# Reshaping a helical minibinder against 5-hydroxyisourate hydrolase

The surface that the binder covered on 5-hydroxyisourate hydrolase came in two parts: a greasy helix near the target's N-terminus, with the loop trailing from it, and a cluster of loops where hydrophobic side chains mixed with charged ones and with exposed backbone. The binder was an 84-residue minibinder with three helices. The structures were all modeled, so every effect on binding described here is a prediction and not a measurement.

Target sequence: MLFKMFGSQMISLLLLIPLTTWSASVPMVSISSHVLDTTIGKPAEGVMIVSHLLEGKIWKEIGTTFTGKDGRVKSVSPQFLLRNGTYKLFFDVESYFNKTGVESFYPYVEVVFKVNEPVHYHIPLTVTPYSYSTYRGS

Starting binder sequence: SKEAEDKFADAAQQFLDLAKKAVDEGGLSEAEIKEMIRLLKKVMYYAKKYPNDRMIRSMFAQFPQRAAGFKAQYLKKMAEAANQ

Modelled complex:
């Protein structure tokens, strides 16, 4: 019978994590998004966003999220430790438009950007079936 | 430097992945606990060696919140198991 070890060793490792006071003063990397459906002038709810980090020549998937009723996602990769690198957000705009029978020219939209300092990155997308724009927001 | 940040990030992510596995599976093998210790020592080493690297500081600052989250999930799971 294989005996798995719990107990004090694992809890002790977690207790070695540094005090929150020092950490609270340090800026952290975060990546948010907001999707606006400019066809109707409203937030785009339920848009799937898949986030990726470039490792070598391969895109590693690091998170999958969906925009809320306000068209927003506070973190595109809440379980991934964000670092310097090149990131990509994949937006499933076609599935969004299909919900109301609207045919999209785009099967998806991808936005590639760099992270090179520990600050907040806001990546908004405005979209219609035949156009989109993006910029670095705040 | 980029190399130090990458080595820190790899070690830190592996540590956090093992912490999540421990919660999901209700524990770790002895080998996995030893690996967590090794990874934590590596994380602490880079944090101490590069105290002014802004990205290492940022990644390191995320540890207390993530650790508290995993600790809370683990204790909740232990309490639920005791009540079955």
């Amino acid at each position: 019978m294989l005996f798995k070890m719990f107990g004090s060793q694992m809890i002790s490792l977690l207790l070695l994590i540094p005090l929150t006071t020092w950490s609270a003063s340090v800026p952290m990397v975060s990546i948010s998004s907001h999707v606006l459906d400019t066809t109707i002038g409203k937030p785009a709810e339920g848009v799937m966003i898949v986030s990726h980090l470039l490792e070598g020549k391969i895109w590693k998937e690091i998170g999958t999220t969906f925009t809320g009723k306000d068209g927003r996602v506070k973190s595109v990769s809440p379980q991934f430790l964000l670092r310097n690198g090149t990131y990509k957000l994949f937006f499933d705009v076609e599935s969004y438009f299909n919900k109301t029978g609207v045919e999209s020219f785009y099967p998806y939209v991808e936005v590639v950007f760099k992270v090179n300092e520990p600050v907040h990155y806001h990546i908004p997308l405005t979209v219609t079936p035949y156009s989109y724009s993006t910029y670095r927001g705040s | 430097s980029k190399e130090a940040e990458d080595k820190f990030a790899d070690a830190a992510q592996q540590f956090l992945d093992l912490a999540k596995k421990a919660v999901d599976e209700g524990g770790l093998s002895e080998a996995e606990i030893k690996e967590m210790i090794r990874l934590l020592k590596k994380v602490m080493y880079y944090a101490k060696k590069y105290p002014n690297d802004r990205m290492i500081r940022s990644m390191f600052a995320q540890f207390p919140q993530r650790a508290a989250g995993f600790k809370a999930q683990y204790l909740k799971k232990m309490a639920e198991a005791a009540n079955q």

In the starting model, the binder's second helix lay against the target's L13 and L16, while its first and third helices reached both the greasy segment and the loops around the target's L81 and R83. Each round made one or more substitutions in the current lead and was compared with it.

## Round 1: R57F and Y74N

With R57F and Y74N together, the variant was predicted to bind the target far worse. Both positions sat in the binder's third helix, where R57 had only grazed the target's V26 and Y74 had rested on the target's M10 and I11. The variant could not be placed reliably, so there were no new contacts to read. A small, polar asparagine probably made a poor cover for that hydrophobic patch, but R57F may have shared the blame.

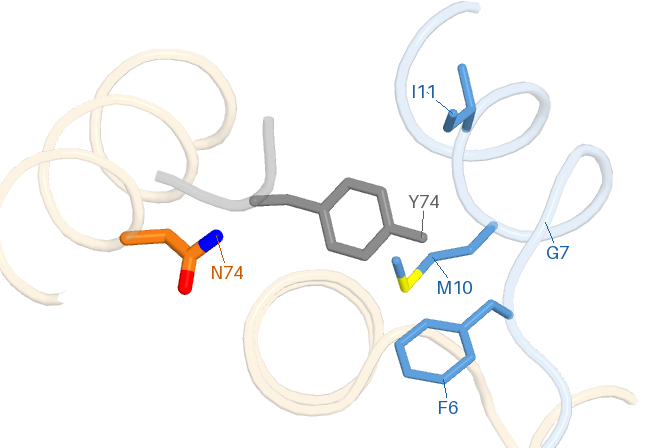
The binder's Y74N, overlaid on the starting pose near the target's F6, G7, M10 and I11, with the old side chain gray, the new one orange and target residues blue. Each close-up shows one of several predicted models, with close polar atoms joined by dashes; the text goes by what most predictions agree on, which may be fewer bonds.

## Round 2: R54K

As far as predicted binding went, R54K was neutral. In the third helix, the binder's R54 had formed a salt bridge with the target's E117 and leaned on P118. Lysine kept the charge and the P118 contact but lost the bridge, and a distant one between the binder's E25 and the target's K4 also disappeared. Neither ion pair seemed essential, and the starting design remained the current lead.

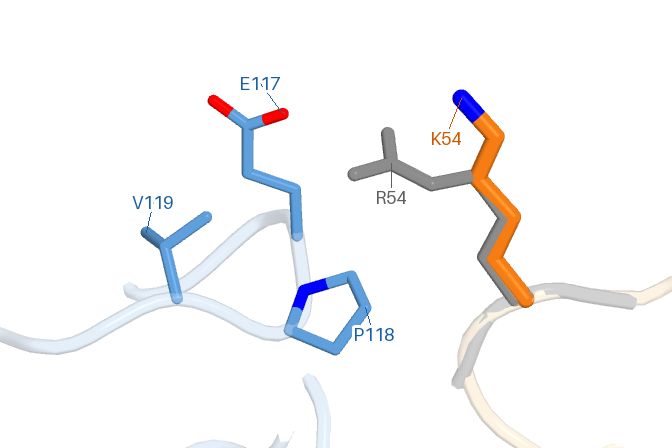
The binder's R54K beside the target's E117, P118 and V119.

## Round 3: Q13M and M55L

As a result of Q13M and M55L, a great deal of predicted affinity was lost. The binder's Q13, in the first helix, had lain against the target's F80 and hydrogen-bonded to the backbone of L81. The binder's M55, in the third, had nestled among the target's V29, R83, N84, E117 and P118. No trustworthy complex emerged for the variant. Methionine could not replace the amide's hydrogen bond, and leucine had less reach than methionine, so either substitution could have been responsible.

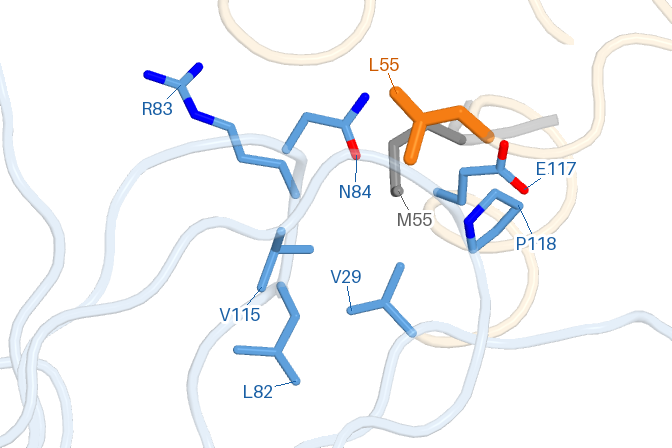
The binder's M55L among the target's V29, R83, N84, E117 and P118.

## Round 4: M55I and F63L

Against the target, M55I and F63L made for a worse binder in the prediction. Of methionine's partners on the target, the shorter, β-branched I55 kept only N84 and P118. Further along the third helix, F63 had packed against the target's I17, whereas L63 found no consistent partner. The binder's E5 also lost its hydrogen bond to the target's N84. Both substitutions thinned the packing, which plausibly explained the decline, and the pair was dropped.

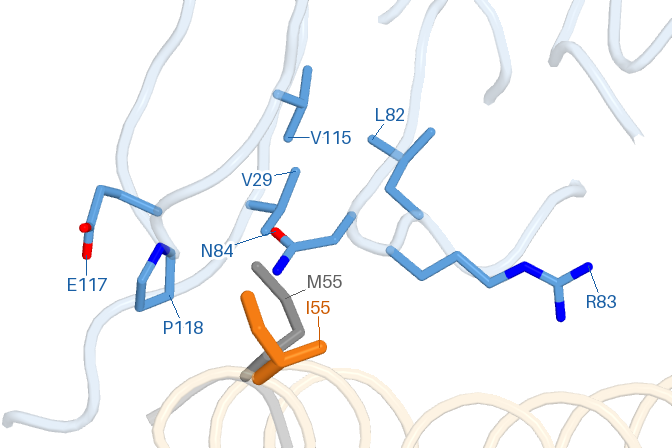
The binder's M55I with the target's V29, R83, N84, E117 and P118.

## Round 5: K20L

The K20L variant was expected to bind about as well as the current lead. The binder's K20, in the first helix, had only brushed the target's Q79, and leucine did the same, presumably finding little hydrophobic surface to bury. Some contacts with the target's K4, M5 and M10 faded elsewhere at no evident cost. The lysine stayed.

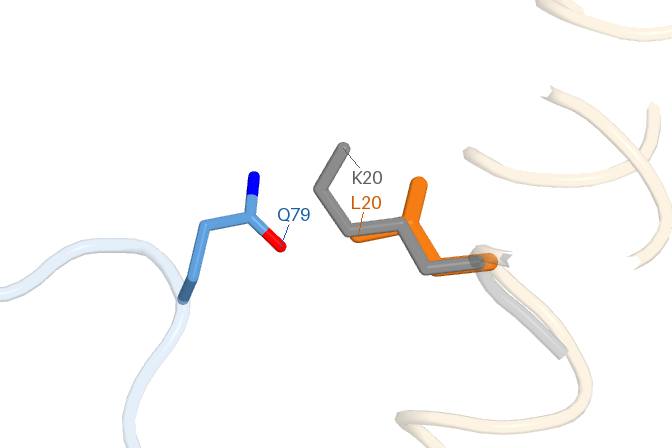
The binder's K20L next to the target's Q79.

## Round 6: F15I and G27E

For modeled binding, F15I and G27E were neutral together. The binder's F15, in the first helix, had rested on the target's I17, while isoleucine merely skimmed L14. In the loop after that helix, G27 had been in marginal contact with the target's K4 and M5, and glutamate made no lasting contact, even with that lysine. These contacts appeared dispensable, and neither substitution was kept.

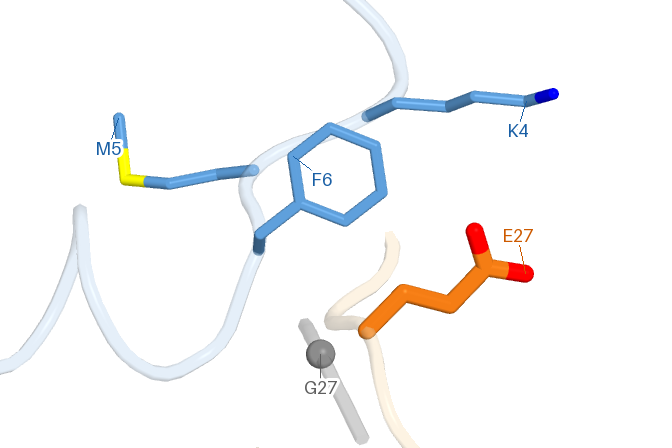
The binder's G27E near the target's K4, M5 and F6.

## Round 7: M55F

With M55F alone, predicted affinity rose sharply. Phenylalanine retained methionine's contacts with the target's R83, N84, E117 and P118, gave up V29 in this model, and extended to V115 and N116. The broad, rigid ring probably filled the space between these loops more completely, which would also fit the reduced contacts of isoleucine at this position.

Elsewhere, the binder's K2 gained a hydrogen bond to the backbone of the target's N84, and the binder's I33 shifted from the target's M5 to F6. The salt bridge from the binder's R54 to E117 was lost, again suggesting that it was optional. This variant became the current lead.

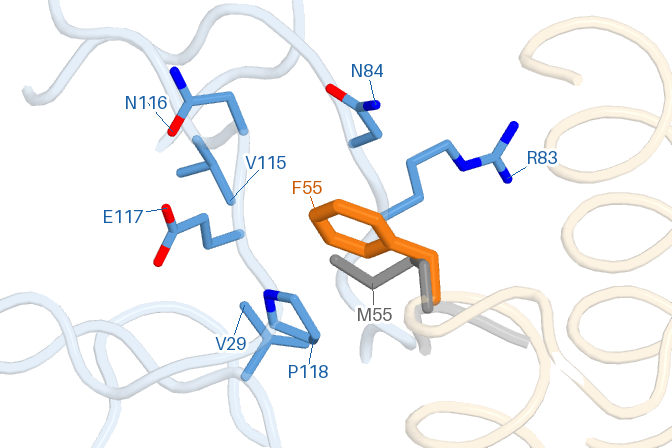
The binder's M55F among the target's R83, N84, V115, N116, E117 and P118.

## Round 8: M59L, P64R and Y74F

The combination of M59L, P64R and Y74F made for a better predicted binder. All three lay in the third helix. L59 packed on the target's L81 and R83 as methionine had, and F74 covered the target's G7, M10 and I11 as tyrosine had, so the hydroxyl was unnecessary for those contacts. P64 had touched the target's I17 and L19; arginine kept I17 and added a hydrogen bond to T20. Removing a mid-helix proline may also have steadied the binder.

In the first helix, D6 gained a salt bridge to the target's R83, and Q13 and L16 settled against the target's L81. No single substitution could be credited, and all three were carried forward.

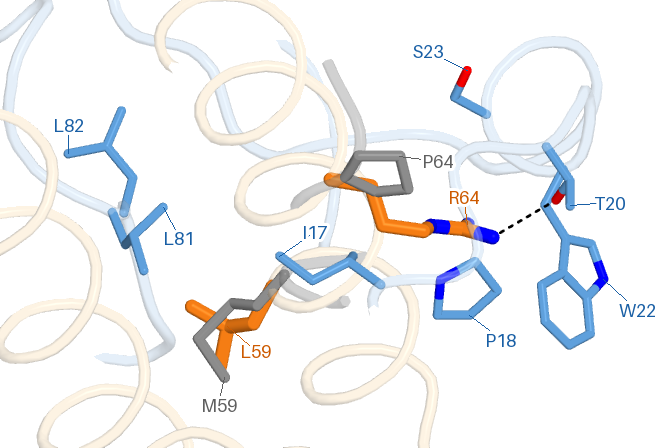
The binder's P64R and M59L with the target's I17, P18, T20, W22, L81 and L82.

## Round 9: D10Y, F55T and S58A

The variant carrying D10Y, F55T and S58A was predicted to bind far more weakly. The binder's D10 had paired with the target's R83, although it also sat near the like-charged E55 of the target. The binder's F55 had filled the site between the loops, and its S58 had hydrogen-bonded to the backbone of the target's V29. With the charge, the ring and the serine hydroxyl all gone, no dependable binding pose was found. Shrinking position 55 was a likely contributor, but the effects could not be separated.

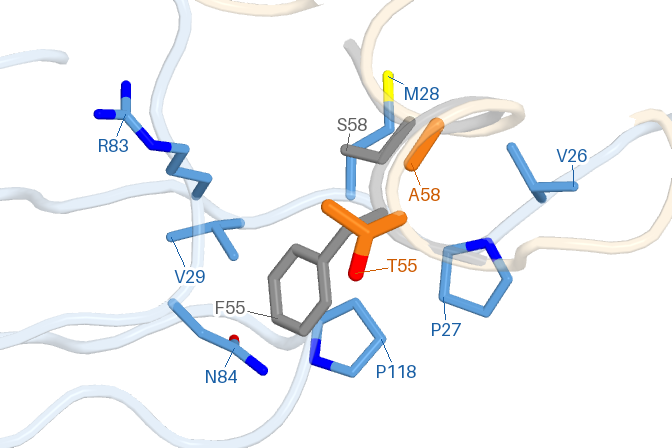
The binder's F55T and S58A near the target's V29, R83, N84 and P118.

## Round 10: D6V

In terms of computed binding, D6V was neutral. The binder's D6 had formed a salt bridge with the target's R83, which valine scarcely reached, and the bridge from the binder's D10 vanished too. Solvent-exposed ion pairs often yield little once desolvation is paid for, which may explain the tolerance. The current lead kept its aspartate.

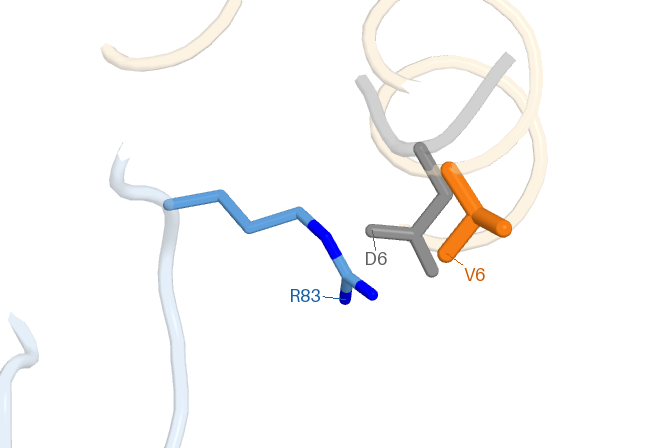
The binder's D6V beside the target's R83.

## Round 11: S58W

As a result of S58W, predicted affinity fell steeply. Serine's hydrogen bond to the backbone of the target's V29 gave way to an indole packed against V29, L82, R83, V115 and P118. That looked like more interface, but the binder's neighboring F55 lost its contacts with V29 and R83, and the binder's D6 lost its bridge to R83. Tryptophan seemed to compete for space that phenylalanine already used well, while sacrificing a backbone hydrogen bond. Serine stayed.

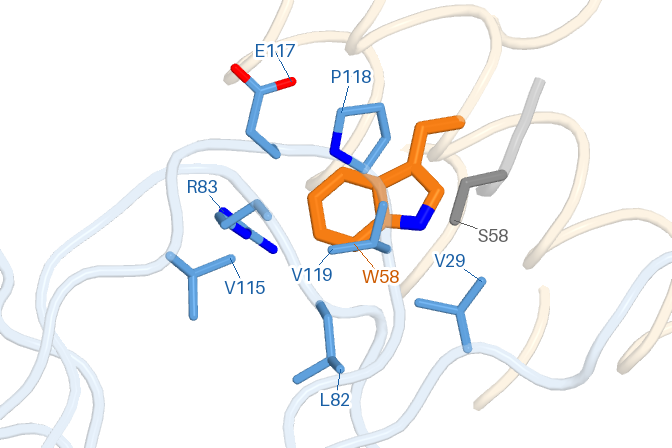
The binder's S58W among the target's V29, L82, R83, V115 and P118.

## Round 12: D6E and K20N

Against the target, D6E and K20N made for an essentially unchanged binder in the prediction. The longer E6 failed to hold aspartate's salt bridge to the target's R83, and the binder's D10 lost its bridge as well. N20 turned lysine's glancing contact with the target's Q79 into a hydrogen bond. The effects may have canceled, or each may have been small, as the earlier substitutions at these positions suggested. Neither was adopted.

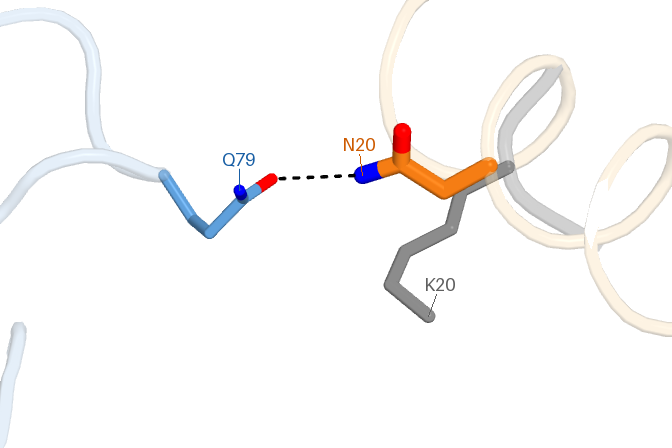
The binder's K20N next to the target's Q79.

## Round 13: L28I and R66L

The variant with L28I and R66L was predicted to bind better. In the binder's loop, L28 had only grazed the target's F6 and M10, whereas isoleucine packed properly on F6. In the third helix, R66 had both packed on and hydrogen-bonded to the target's Q79; leucine kept just the packing. The binder's R54 also regained its bridge to the target's E117. Snugger nonpolar contact may have outweighed the lost hydrogen bonds, though neither substitution was tested alone. Both entered the current lead.

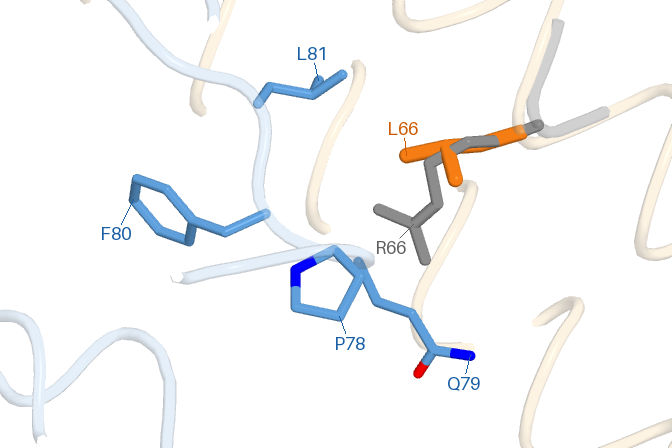
The binder's R66L with the target's P78, Q79, F80 and L81.

## Round 14: F60W

As far as modeled binding went, F60W made little difference. The binder's F60, in the third helix, had rested on the target's P18, and the larger indole lay against T20 and W22 instead. The binder's M44 and A61 lost their contacts with the target's P18 and V26, respectively. It looked like an even trade, and phenylalanine was retained.

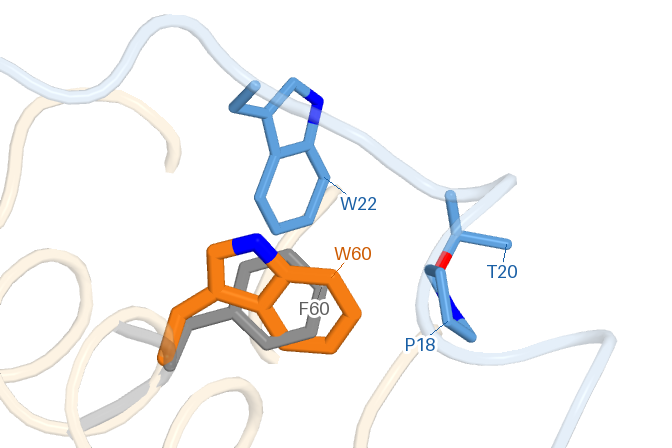
The binder's F60W near the target's P18, T20 and W22.

## Round 15: M78S

With M78S, predicted affinity was neither gained nor lost. The binder's M78, late in the third helix, had packed on the target's I11, which serine hardly touched. The binder's M44 and F60 also slipped off the target's P18. The contacts did not explain why these losses were tolerated, and the current lead stood.

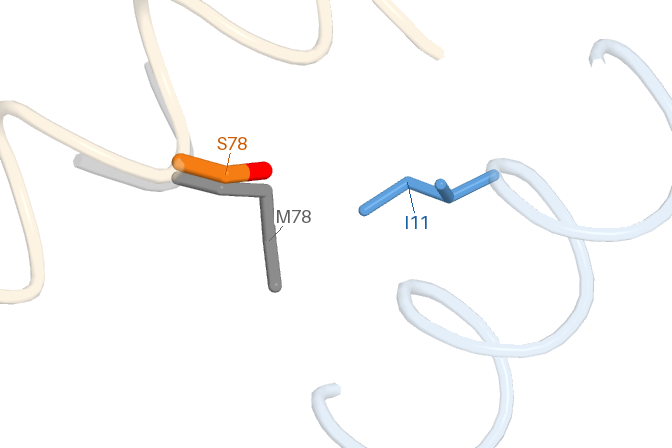
The binder's M78S beside the target's I11.

## Round 16: G27A

G27A left the expected binding about where it was. The binder's loop glycine had no steady partner, and alanine only brushed the target's F3, while the binder's M44 again lost the target's P18. As with glutamate earlier, position 27 seemed too peripheral to matter, and the substitution was not kept.

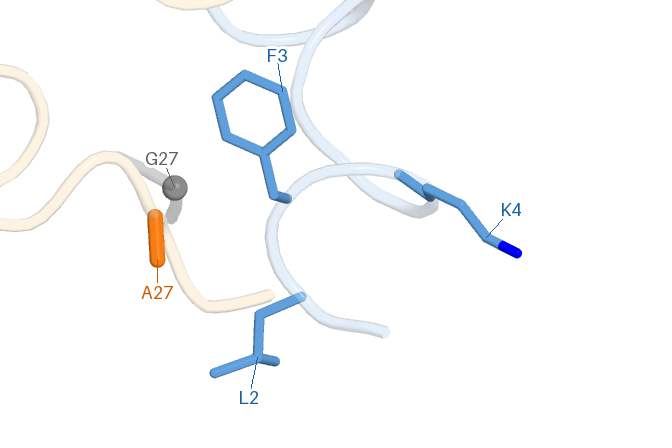
The binder's G27A near the target's L2, F3 and K4.

## The resulting design

The best design came from round 13 and carried L28I, M55F, M59L, P64R, R66L and Y74F. It was predicted to bind far better than the start, with a confidently modeled interface.

Final binder sequence: SKEAEDKFADAAQQFLDLAKKAVDEGGISEAEIKEMIRLLKKVMYYAKKYPNDRFIRSLFAQFRQLAAGFKAQFLKKMAEAANQ

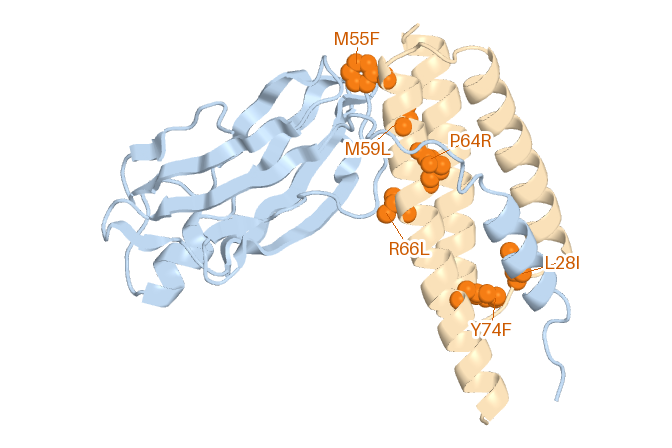
The final complex, with the target pale blue, the binder pale orange and the side chains that differ from the start shown as orange spheres.

## What this target wants from a binder

Above all, the predictions favored phenylalanine at binder position 55, set among the target's V29, R83, N84, N116, E117 and P118. Beside it they favored a small serine at 58, bonded to the backbone of V29. Bulk at 58 should be avoided, and every variant with leucine, isoleucine or threonine at 55 fared worse, although each carried other changes.

The favored models covered the target's greasy segment with hydrophobic binder side chains: I28 on F6, F74 on M10 and I11, and F63 on I17, joined there by the long side chain of R64. At the target's Q79 to R83 loop, they placed the binder's L59 and L66 for packing and the amides of its Q13 and Q62 for backbone hydrogen bonds. Support for these choices came from combined substitutions or from contacts alone, so it was less direct, but it argued for caution about making 74 small and polar, shrinking 63 or removing the amide at 13.

The predictions were largely indifferent to the substitutions tried at binder positions 6, 15, 20, 27, 54, 60 and 78, and to losing the salt bridges with the target's R83 and E117. They favored well-fitted nonpolar packing, with hydrogen bonds to exposed backbone, over extra charge pairs or sheer size.